A binder at this site must satisfy two kinds of chemistry at once. The target, a MoaD/ThiS family protein from unclassified Elusimicrobiota, presents aromatic rings, charged side chains and exposed backbone across two helices, a strand and their adjoining loops. Nonpolar surface needs covering, while any polar group that is buried needs a partner.

The target sequence is MRIKVRLFGHFIQRFGFTEHELEVSAPFTAAKLIARLGMEGVPHMMAKNGKAIRPSQRLKNGDRIVIAPIFSGG

The starting binder, a nanobody, is DVQLVESGGGLVQPGGSLRLSCAYSGSISSINLVDWYRQAPGKERELVAGILRDLLPGADSTNYADSVKGRFTISRDSAKNTVYLQMNSLKPEDTAVYYCNAPVRRGGESYNYWGQGTQVTVSS

Predicted starting complex, target first:
């Protein structure tokens, strides 16, 4: 399945890309996406197709994922 | 006019090793995220390994598919704009065309580039 990831805010400069498309085998979770990108230790929020998403949720072919910074301590 | 070029594929016996290279060519200067994919005949393309430069601490993060952990190592030579995939303890199921893939930032947008692939054959 194909997942399109878009970075927002200072993540674009920090990681050097705006958008990336991944091809992965199902099942694939939001947590696995973060791990695959090497961003596990980076505070962030995620949205799928404009709605907030939990780490355990499965992604589907054609999902558009946004990853953006969190500026609070938690 | 950005081009990713894989090399280093070949025929190897089970248990053998190969090192693949993914070299970028063109006028665009930096690639921070590089992924290796592979595709066996009749199968879907699968993500094998990736490397991402985190510019804030200035360090690389690496990730692997479960099927290659402990056998494959991805690394980067930033001076040569080249990413390597060291493949050890090769198995017949590693037989595939291997592709590198990277987003490249141009004019504030990212464009997704693929190499043409390099064949790896592990013959039993």
């Amino acid at each position: 399945m194909r997942i399109k990831v878009r970075l927002f805010g200072h993540f674009i400069q920090r990681f050097g890309f705006t958008e990336h498309e991944l091809e992965v085998s199902a099942p694939f979770t939001a947590a696995k996406l973060i791990a695959r990108l090497g961003m596990e230790g980076v505070p962030h929020m995620m949205a799928k197709n404009g709605k907030a998403i939990r780490p355990s949720q499965r992604l589907k072919n054609g999902d558009r994922i946004v990853i953006a910074p969190i500026f609070s301590g938690g | 006019d950005v081009q990713l070029v894989e090399s280093g594929g070949g025929l190897v016996q089970p248990g053998g090793s190969l090192r693949l290279s993914c070299a970028y060519s063109g006028s665009i200067s930096s690639i921070n995220l590089v992924d290796w994919y592979r595709q066996a005949p009749g199968k879907e393309r699968e993500l094998v390994a990736g490397i991402l430069r985190d510019l804030l601490p200035g360090a690389d993060s690496t990730n692997y598919a479960d099927s290659v952990k402990g056998r494959f190592t991805i690394s980067r030579d930033s001076a040569k704009n080249t990413v390597y995939l060291q493949m050890n303890s090769l198995k017949p199921e590693d037989t595939a065309v291997y592709y590198c893939n990277a987003p490249v930032r141009r004019g504030g947008e990212s464009y997704n580039y693929w190499g043409q692939g390099t064949q790896v054959t592990v013959s039993s």

Numbering runs sequentially along each chain rather than by an antibody scheme. All structures and effects on binding here are computed estimates, not measurements.

At the start, the binder's CDR1 loop lies against the target's Phe15, Phe17 and His20, CDR2 meets its Arg14 and Phe15, and CDR3 covers residues from Ile12 to His20. The binder's framework reaches the target's Glu23 and Arg36. Each variant is made from the working design, the best so far, and replaces it only if predicted to be better.

## Variant 1: Leu33, Gly50 and Arg53

Changing Leu33 to Arg, Gly50 to Pro and Arg53 to Ser greatly decreases the binder's predicted affinity. No reliable complex emerges. Leu33, in CDR1, rests against the target's Phe17 and His20, whereas the two CDR2 residues only graze the target. A charge at a nonpolar contact could be responsible, as could a proline constraining the backbone.

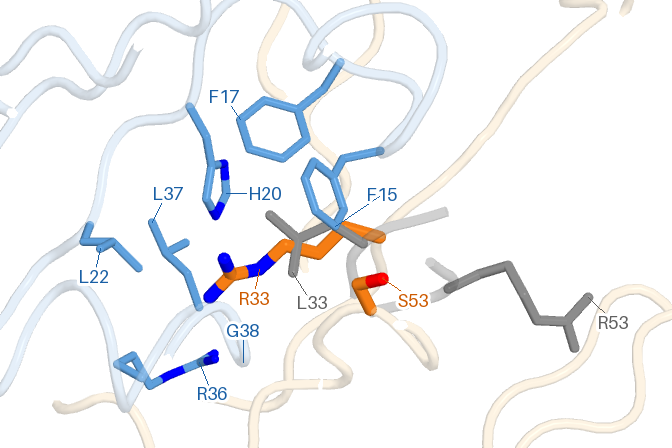
Leu33 to Arg and Arg53 to Ser, overlaid on the earlier pose, with old side chains gray, new ones orange and target residues, including Phe15, Phe17 and His20, blue. The close-ups each come from a single predicted structure, whose polar contacts are dashed; the text counts only contacts that most of the models share.

## Variant 2: Leu33 and Arg53

The binder with Leu33 to Thr and Arg53 to Asp is expected to bind far less avidly than the working design. Its position on the target is uncertain. Threonine offers less hydrocarbon to the target's rings, and aspartate reverses a charge near the target's Arg14; either might matter.

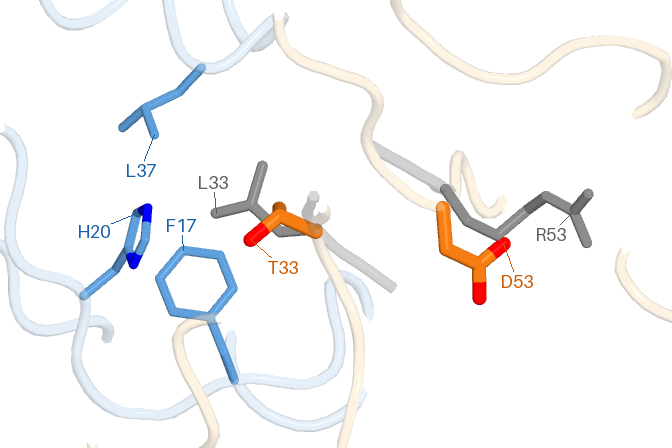
Leu33 to Thr and Arg53 to Asp, overlaid on the earlier pose, with the target's Phe17, His20 and Leu37.

## Variant 3: Pro57

Put simply, Pro57 to Leu is predicted to make this binder stick much more tightly. Both residues only brush the target's Arg14, so their contacts do not explain the gain. Removing proline's ring may free CDR2 to settle more favorably. Leu57 enters the working design.

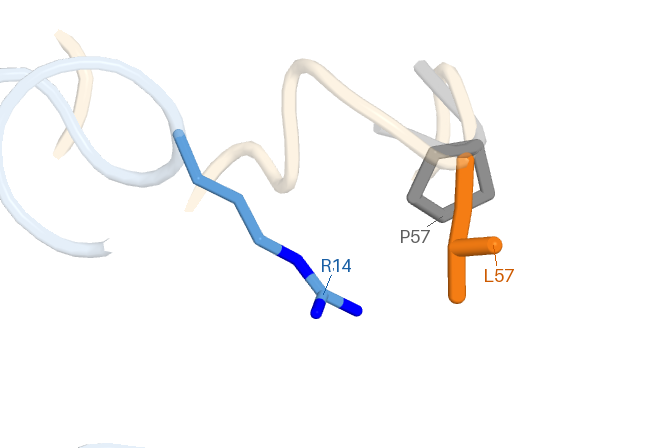
Pro57 to Leu, with the target's Arg14.

## Variant 4: Leu33, Leu55 and Gly108

Together, Leu33 to Ile, Leu55 to Phe and Gly108 to Met sharply lower the computed affinity. The model cannot place the binder with confidence. Isoleucine keeps the size of Leu33 but branches nearer the backbone. Leu55, in CDR2, contacts the target's Arg14 and shares a backbone hydrogen bond with it, while Gly108, in CDR3, is peripheral. No single substitution can be blamed.

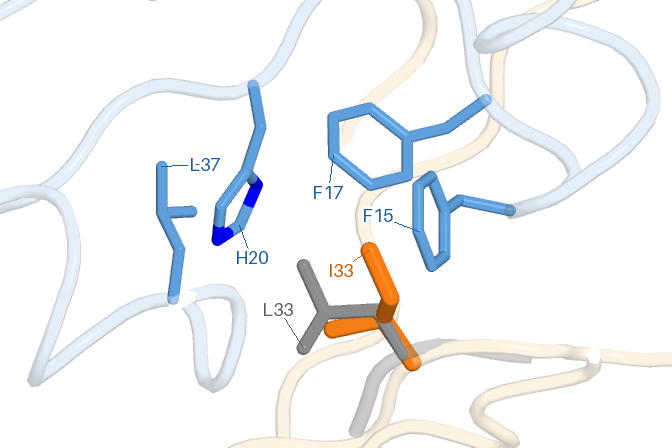
Leu33 to Ile, overlaid on the earlier pose, with the target's Phe15, Phe17 and His20.

## Variant 5: Leu33

With Leu33 to Gln alone, the binder is expected to bind far less avidly. No dependable pose remains, so a change at this position is enough to upset the model. A polar amide is probably a poor replacement for leucine's hydrocarbon against the target's Phe17 and His20.

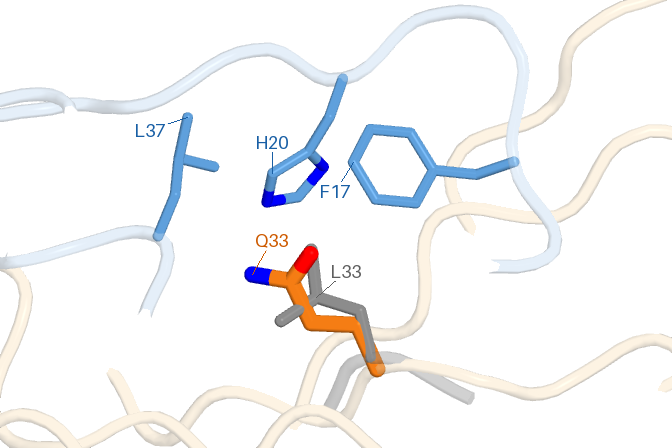
Leu33 to Gln, overlaid on the earlier pose, with the target's Phe17, His20 and Leu37.

## Variant 6: Leu33 and Leu52

Leu33 to Met with Leu52 to Pro makes the modelled grip much looser. The binding arrangement is unresolved. Methionine is nonpolar but more flexible than leucine. Proline removes a backbone NH from CDR2, along with the leucine side chain that touches the target's Phe15. The two effects cannot be separated.

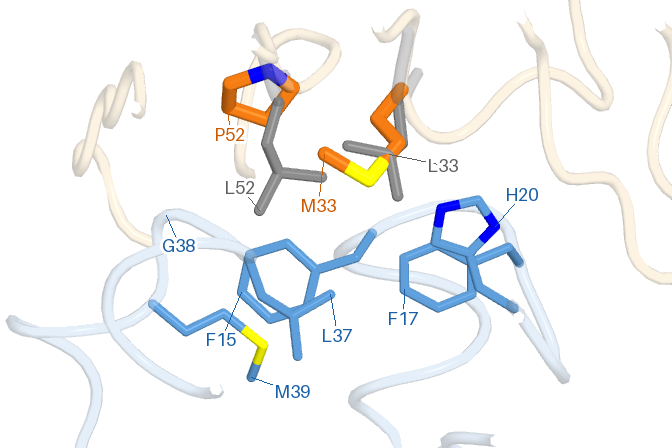
Leu33 to Met and Leu52 to Pro, overlaid on the earlier pose, with the target's Phe15, Phe17 and His20.

## Variant 7: Asp35

Within the binder, Asp35 to Glu greatly decreases predicted affinity. This CDR1 position still hydrogen-bonds to the target's His20, but the binder shifts, and its framework Tyr37 loses a hydrogen bond to the backbone of the target's Glu23. The extra methylene apparently preserves one bond at the expense of the surrounding fit.

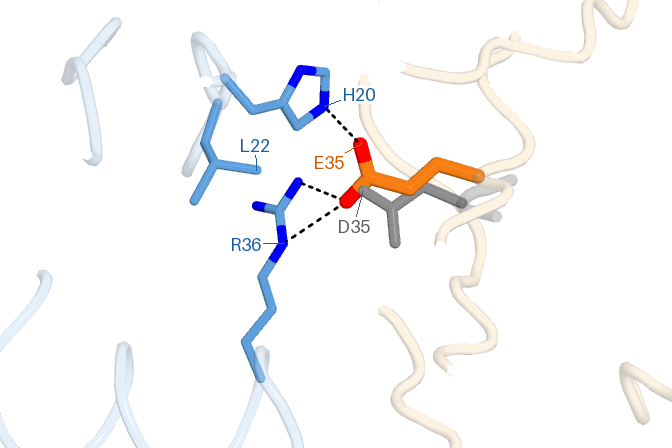
Asp35 to Glu, with the target's His20, Leu22 and Arg36.

## Variant 8: Asp54

The binder with Asp54 to Ile is expected to bind far less avidly than the working design. It finds no convincing pose. Asp54, in CDR2, lies against the target's Arg14 and Phe15 and forms a salt bridge with the arginine. Isoleucine cannot pair with that charge, which probably explains the loss.

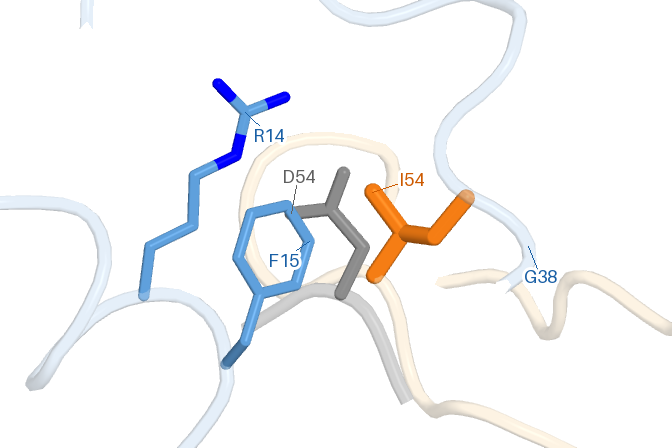
Asp54 to Ile, overlaid on the earlier pose, with the target's Arg14 and Phe15.

## Variant 9: Ile28 and Arg105

Ile28 to Thr with Arg105 to Leu is predicted to make the binder stick more tightly. Position 28, in CDR1, has no persistent target contact before or after. In CDR3, Leu105 meets the target's Ile12, Gly16 and Phe17, as arginine did, and elsewhere the binder's Leu52 gains contact with the target's Gly38. Leucine plausibly suits the nonpolar patch better than a charged residue, although the pair shares the credit. Both substitutions join the working design.

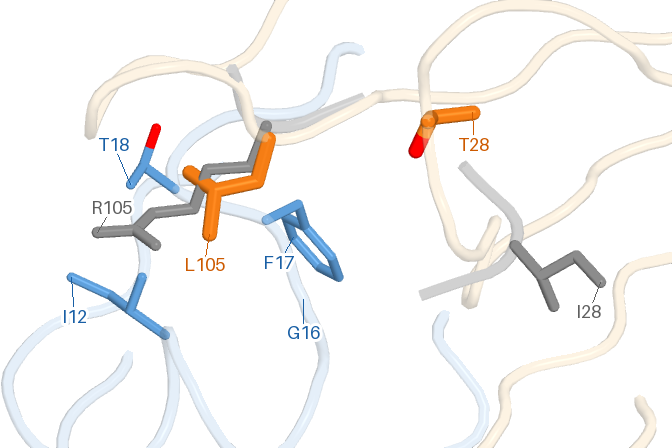
Arg105 to Leu and Ile28 to Thr, with the target's Ile12, Gly16 and Phe17.

## Variant 10: Arg53 and Asp54

Changing Arg53 to Tyr and Asp54 to Trp causes a large fall in computed affinity. The complex cannot be modelled reliably. Two bulky rings enter CDR2, and neither can reproduce the salt bridge to the target's Arg14. Crowding may add to the lost charge pairing.

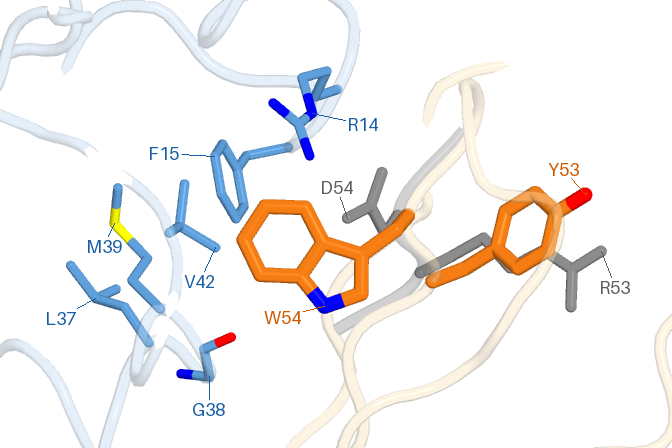
Asp54 to Trp and Arg53 to Tyr, with target residues including Arg14, Phe15 and Leu37.

## Variant 11: Asp54

With Asp54 to Gly, binding is expected to be much less avid. Again no pose is trustworthy. Glycine cannot crowd the target, though it can loosen a loop. Its common feature with isoleucine and tryptophan is the missing carboxylate, which points to the salt bridge with the target's Arg14.

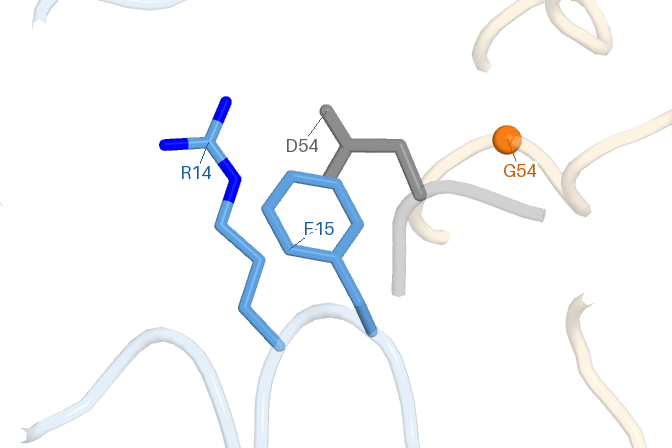
Asp54 to Gly, overlaid on the earlier pose, with the target's Arg14 and Phe15.

## Variant 12: Leu56

Put simply, Leu56 to His leaves the binder predicted to stick about as before. Either side chain lies against the target's Arg14, suggesting that this CDR2 contact does not need a strictly nonpolar residue. The working design keeps Leu56.

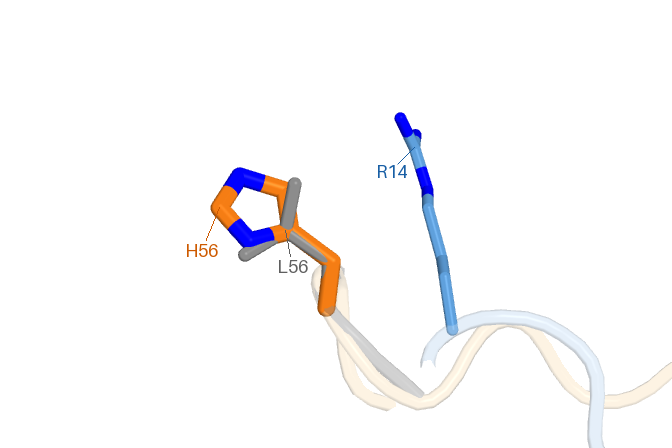
Leu56 to His, with the target's Arg14.

## Variant 13: Gly108

Gly108 to Val does not appreciably alter predicted affinity. Valine, like glycine, only skims the target's Thr18. The binder's framework Leu47 loses a backbone hydrogen bond to the target's Glu23, and its Leu105 loses contact with the target's Phe17, without evident cost. Gly108 is retained.

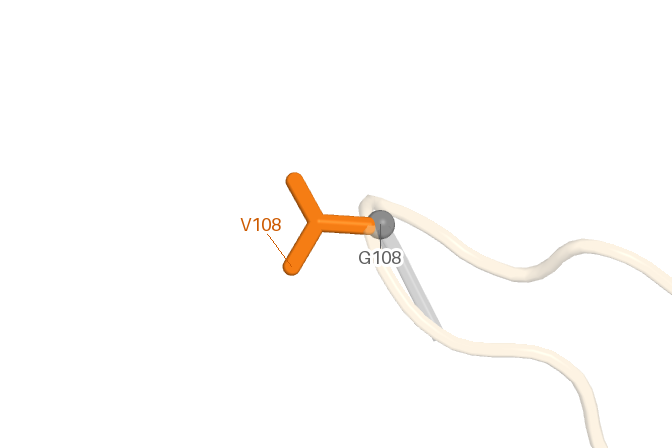
Gly108 to Val, with no target residue close enough to be drawn.

## Variant 14: Asn101

The binder with Asn101 to His is expected to bind less avidly than the working design. Both residues make only glancing contact from CDR3 with the target's His20 and Glu21, but the binder's Leu52 loses touch with the target's Gly38. The larger ring may disturb the seating, though the local contacts show no clear cause.

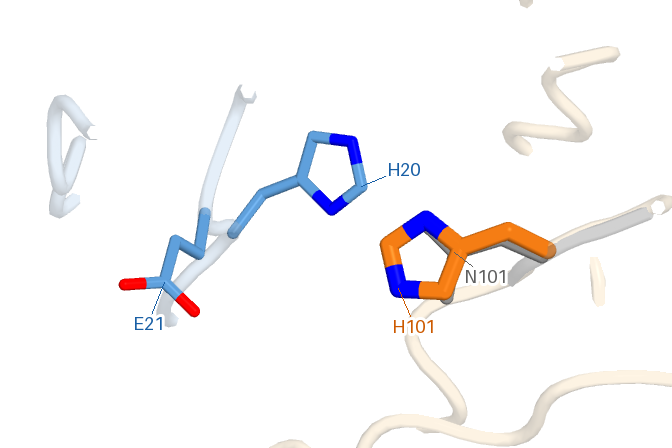
Asn101 to His, with the target's His20 and Glu21.

## Variant 15: Asn101, Leu105 and Gly108

Asn101 to Asp, Leu105 to Trp and Gly108 to Tyr together make the modelled grip much weaker. Positions 101 and 108 remain marginal contacts. Trp105 meets the target's Gly16 and Phe17 but misses its Ile12. The binder's Leu52 gains the target's Leu37, while its Leu47 loses hydrogen bonds to the target's Glu23 and Arg36 and contact with its Val24. Added bulk in CDR3, or a new negative charge near the target's Glu21, could be responsible.

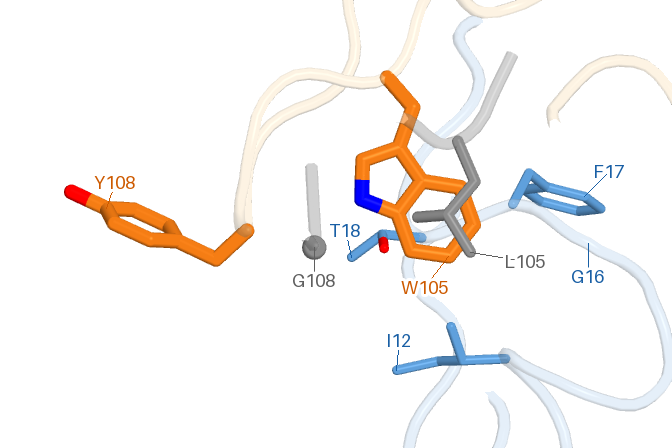
Leu105 to Trp and Gly108 to Tyr, with the target's Ile12, Gly16, Phe17 and Thr18.

## Variant 16: Asp54 and Leu55

Asp54 to Asn with Leu55 to Phe greatly decreases computed affinity. No credible docking is found. Asparagine nearly matches aspartate in shape but lacks its charge, consistent with a need to pair with the target's Arg14. Phe55 may also contribute, since it has not been tested alone.

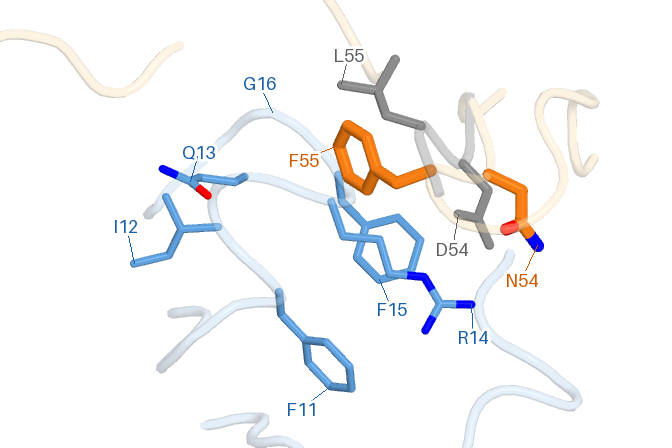
Asp54 to Asn and Leu55 to Phe, overlaid on the earlier pose, with target residues including Gln13, Arg14 and Phe15.

## Variant 17: Ser29, Leu55 and Leu57

The binder with Ser29 to Tyr, Leu55 to Asn and Leu57 to Arg is expected to bind more avidly. Position 29, in CDR1, makes no lasting target contact either way. Asn55 keeps leucine's contacts with the target's Arg14 and adds a hydrogen bond to the backbone of its Gln13. That bond may outweigh two apparent costs: Arg57 brings a like charge near the target's Arg14, and the binder's Asn32 loses its hydrogen bond to the backbone of the target's Phe15. No substitution is isolated, and all three are carried forward.

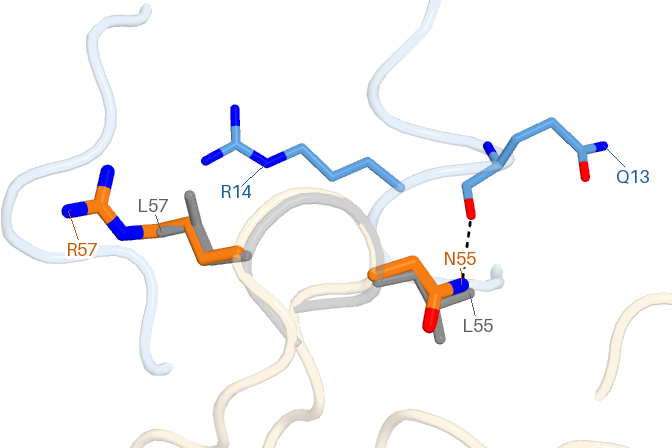
Leu55 to Asn and Leu57 to Arg, with the target's Gln13 and Arg14.

## Variant 18: Leu33

Put simply, Leu33 to Ser is predicted to make the binder stick far less tightly. Serine makes no steady contact where leucine met the target's Phe17 and His20. Other contacts rearrange: the binder's Asp35 gains a salt bridge with the target's Arg36, for example, while its Leu47 loses the target's Leu22 and a hydrogen bond to that arginine. The new interactions apparently cannot replace the nonpolar contact.

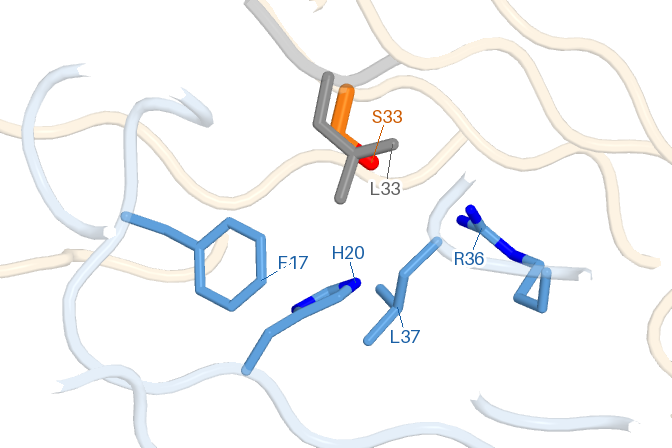
Leu33 to Ser, with the target's Phe17, His20, Arg36 and Leu37.

## What the target asks of a binder

Variant 17 is the best design overall, with a confidently modelled interface and far stronger predicted binding than the start. It differs from the start at Thr28, Tyr29, Asn55, Arg57 and Leu105.

Its sequence is DVQLVESGGGLVQPGGSLRLSCAYSGSTYSINLVDWYRQAPGKERELVAGILRDNLRGADSTNYADSVKGRFTISRDSAKNTVYLQMNSLKPEDTAVYYCNAPVLRGGESYNYWGQGTQVTVSS

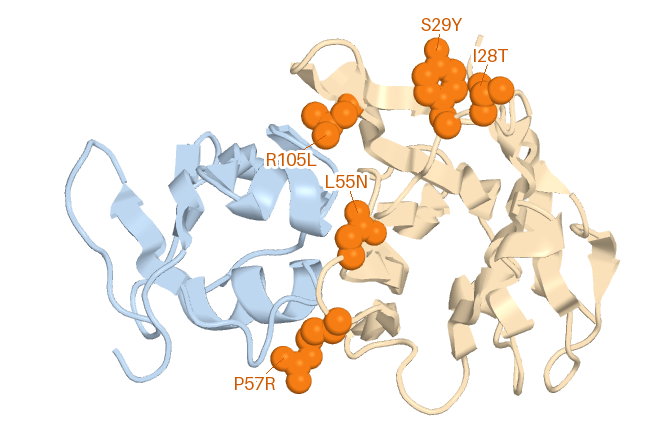
The final complex, with the target pale blue, the binder pale orange and side chains that differ from the start as orange spheres.

The predictions favor keeping three binder residues: nonpolar Leu33 against the target's Phe17 and His20, short Asp35 hydrogen-bonded to its His20, and negatively charged Asp54 paired with its Arg14. Around these, the binder's Tyr37, Arg45 and Leu47 engage the target's strand near Glu23, and its Ser110 hydrogen-bonds to the target's Thr18 and Glu19, although none of these four was varied.

At binder position 57, leucine is favored over proline, and arginine is accommodated. More tentatively, because they arrived with other substitutions, the predictions favor a medium nonpolar residue at 105 and a small hydrogen-bonding residue at 55. Position 56 tolerates histidine and position 108 valine. The changes to avoid are a polar residue at 33, a longer acid at 35, histidine at 101 and loss of the negative charge at 54.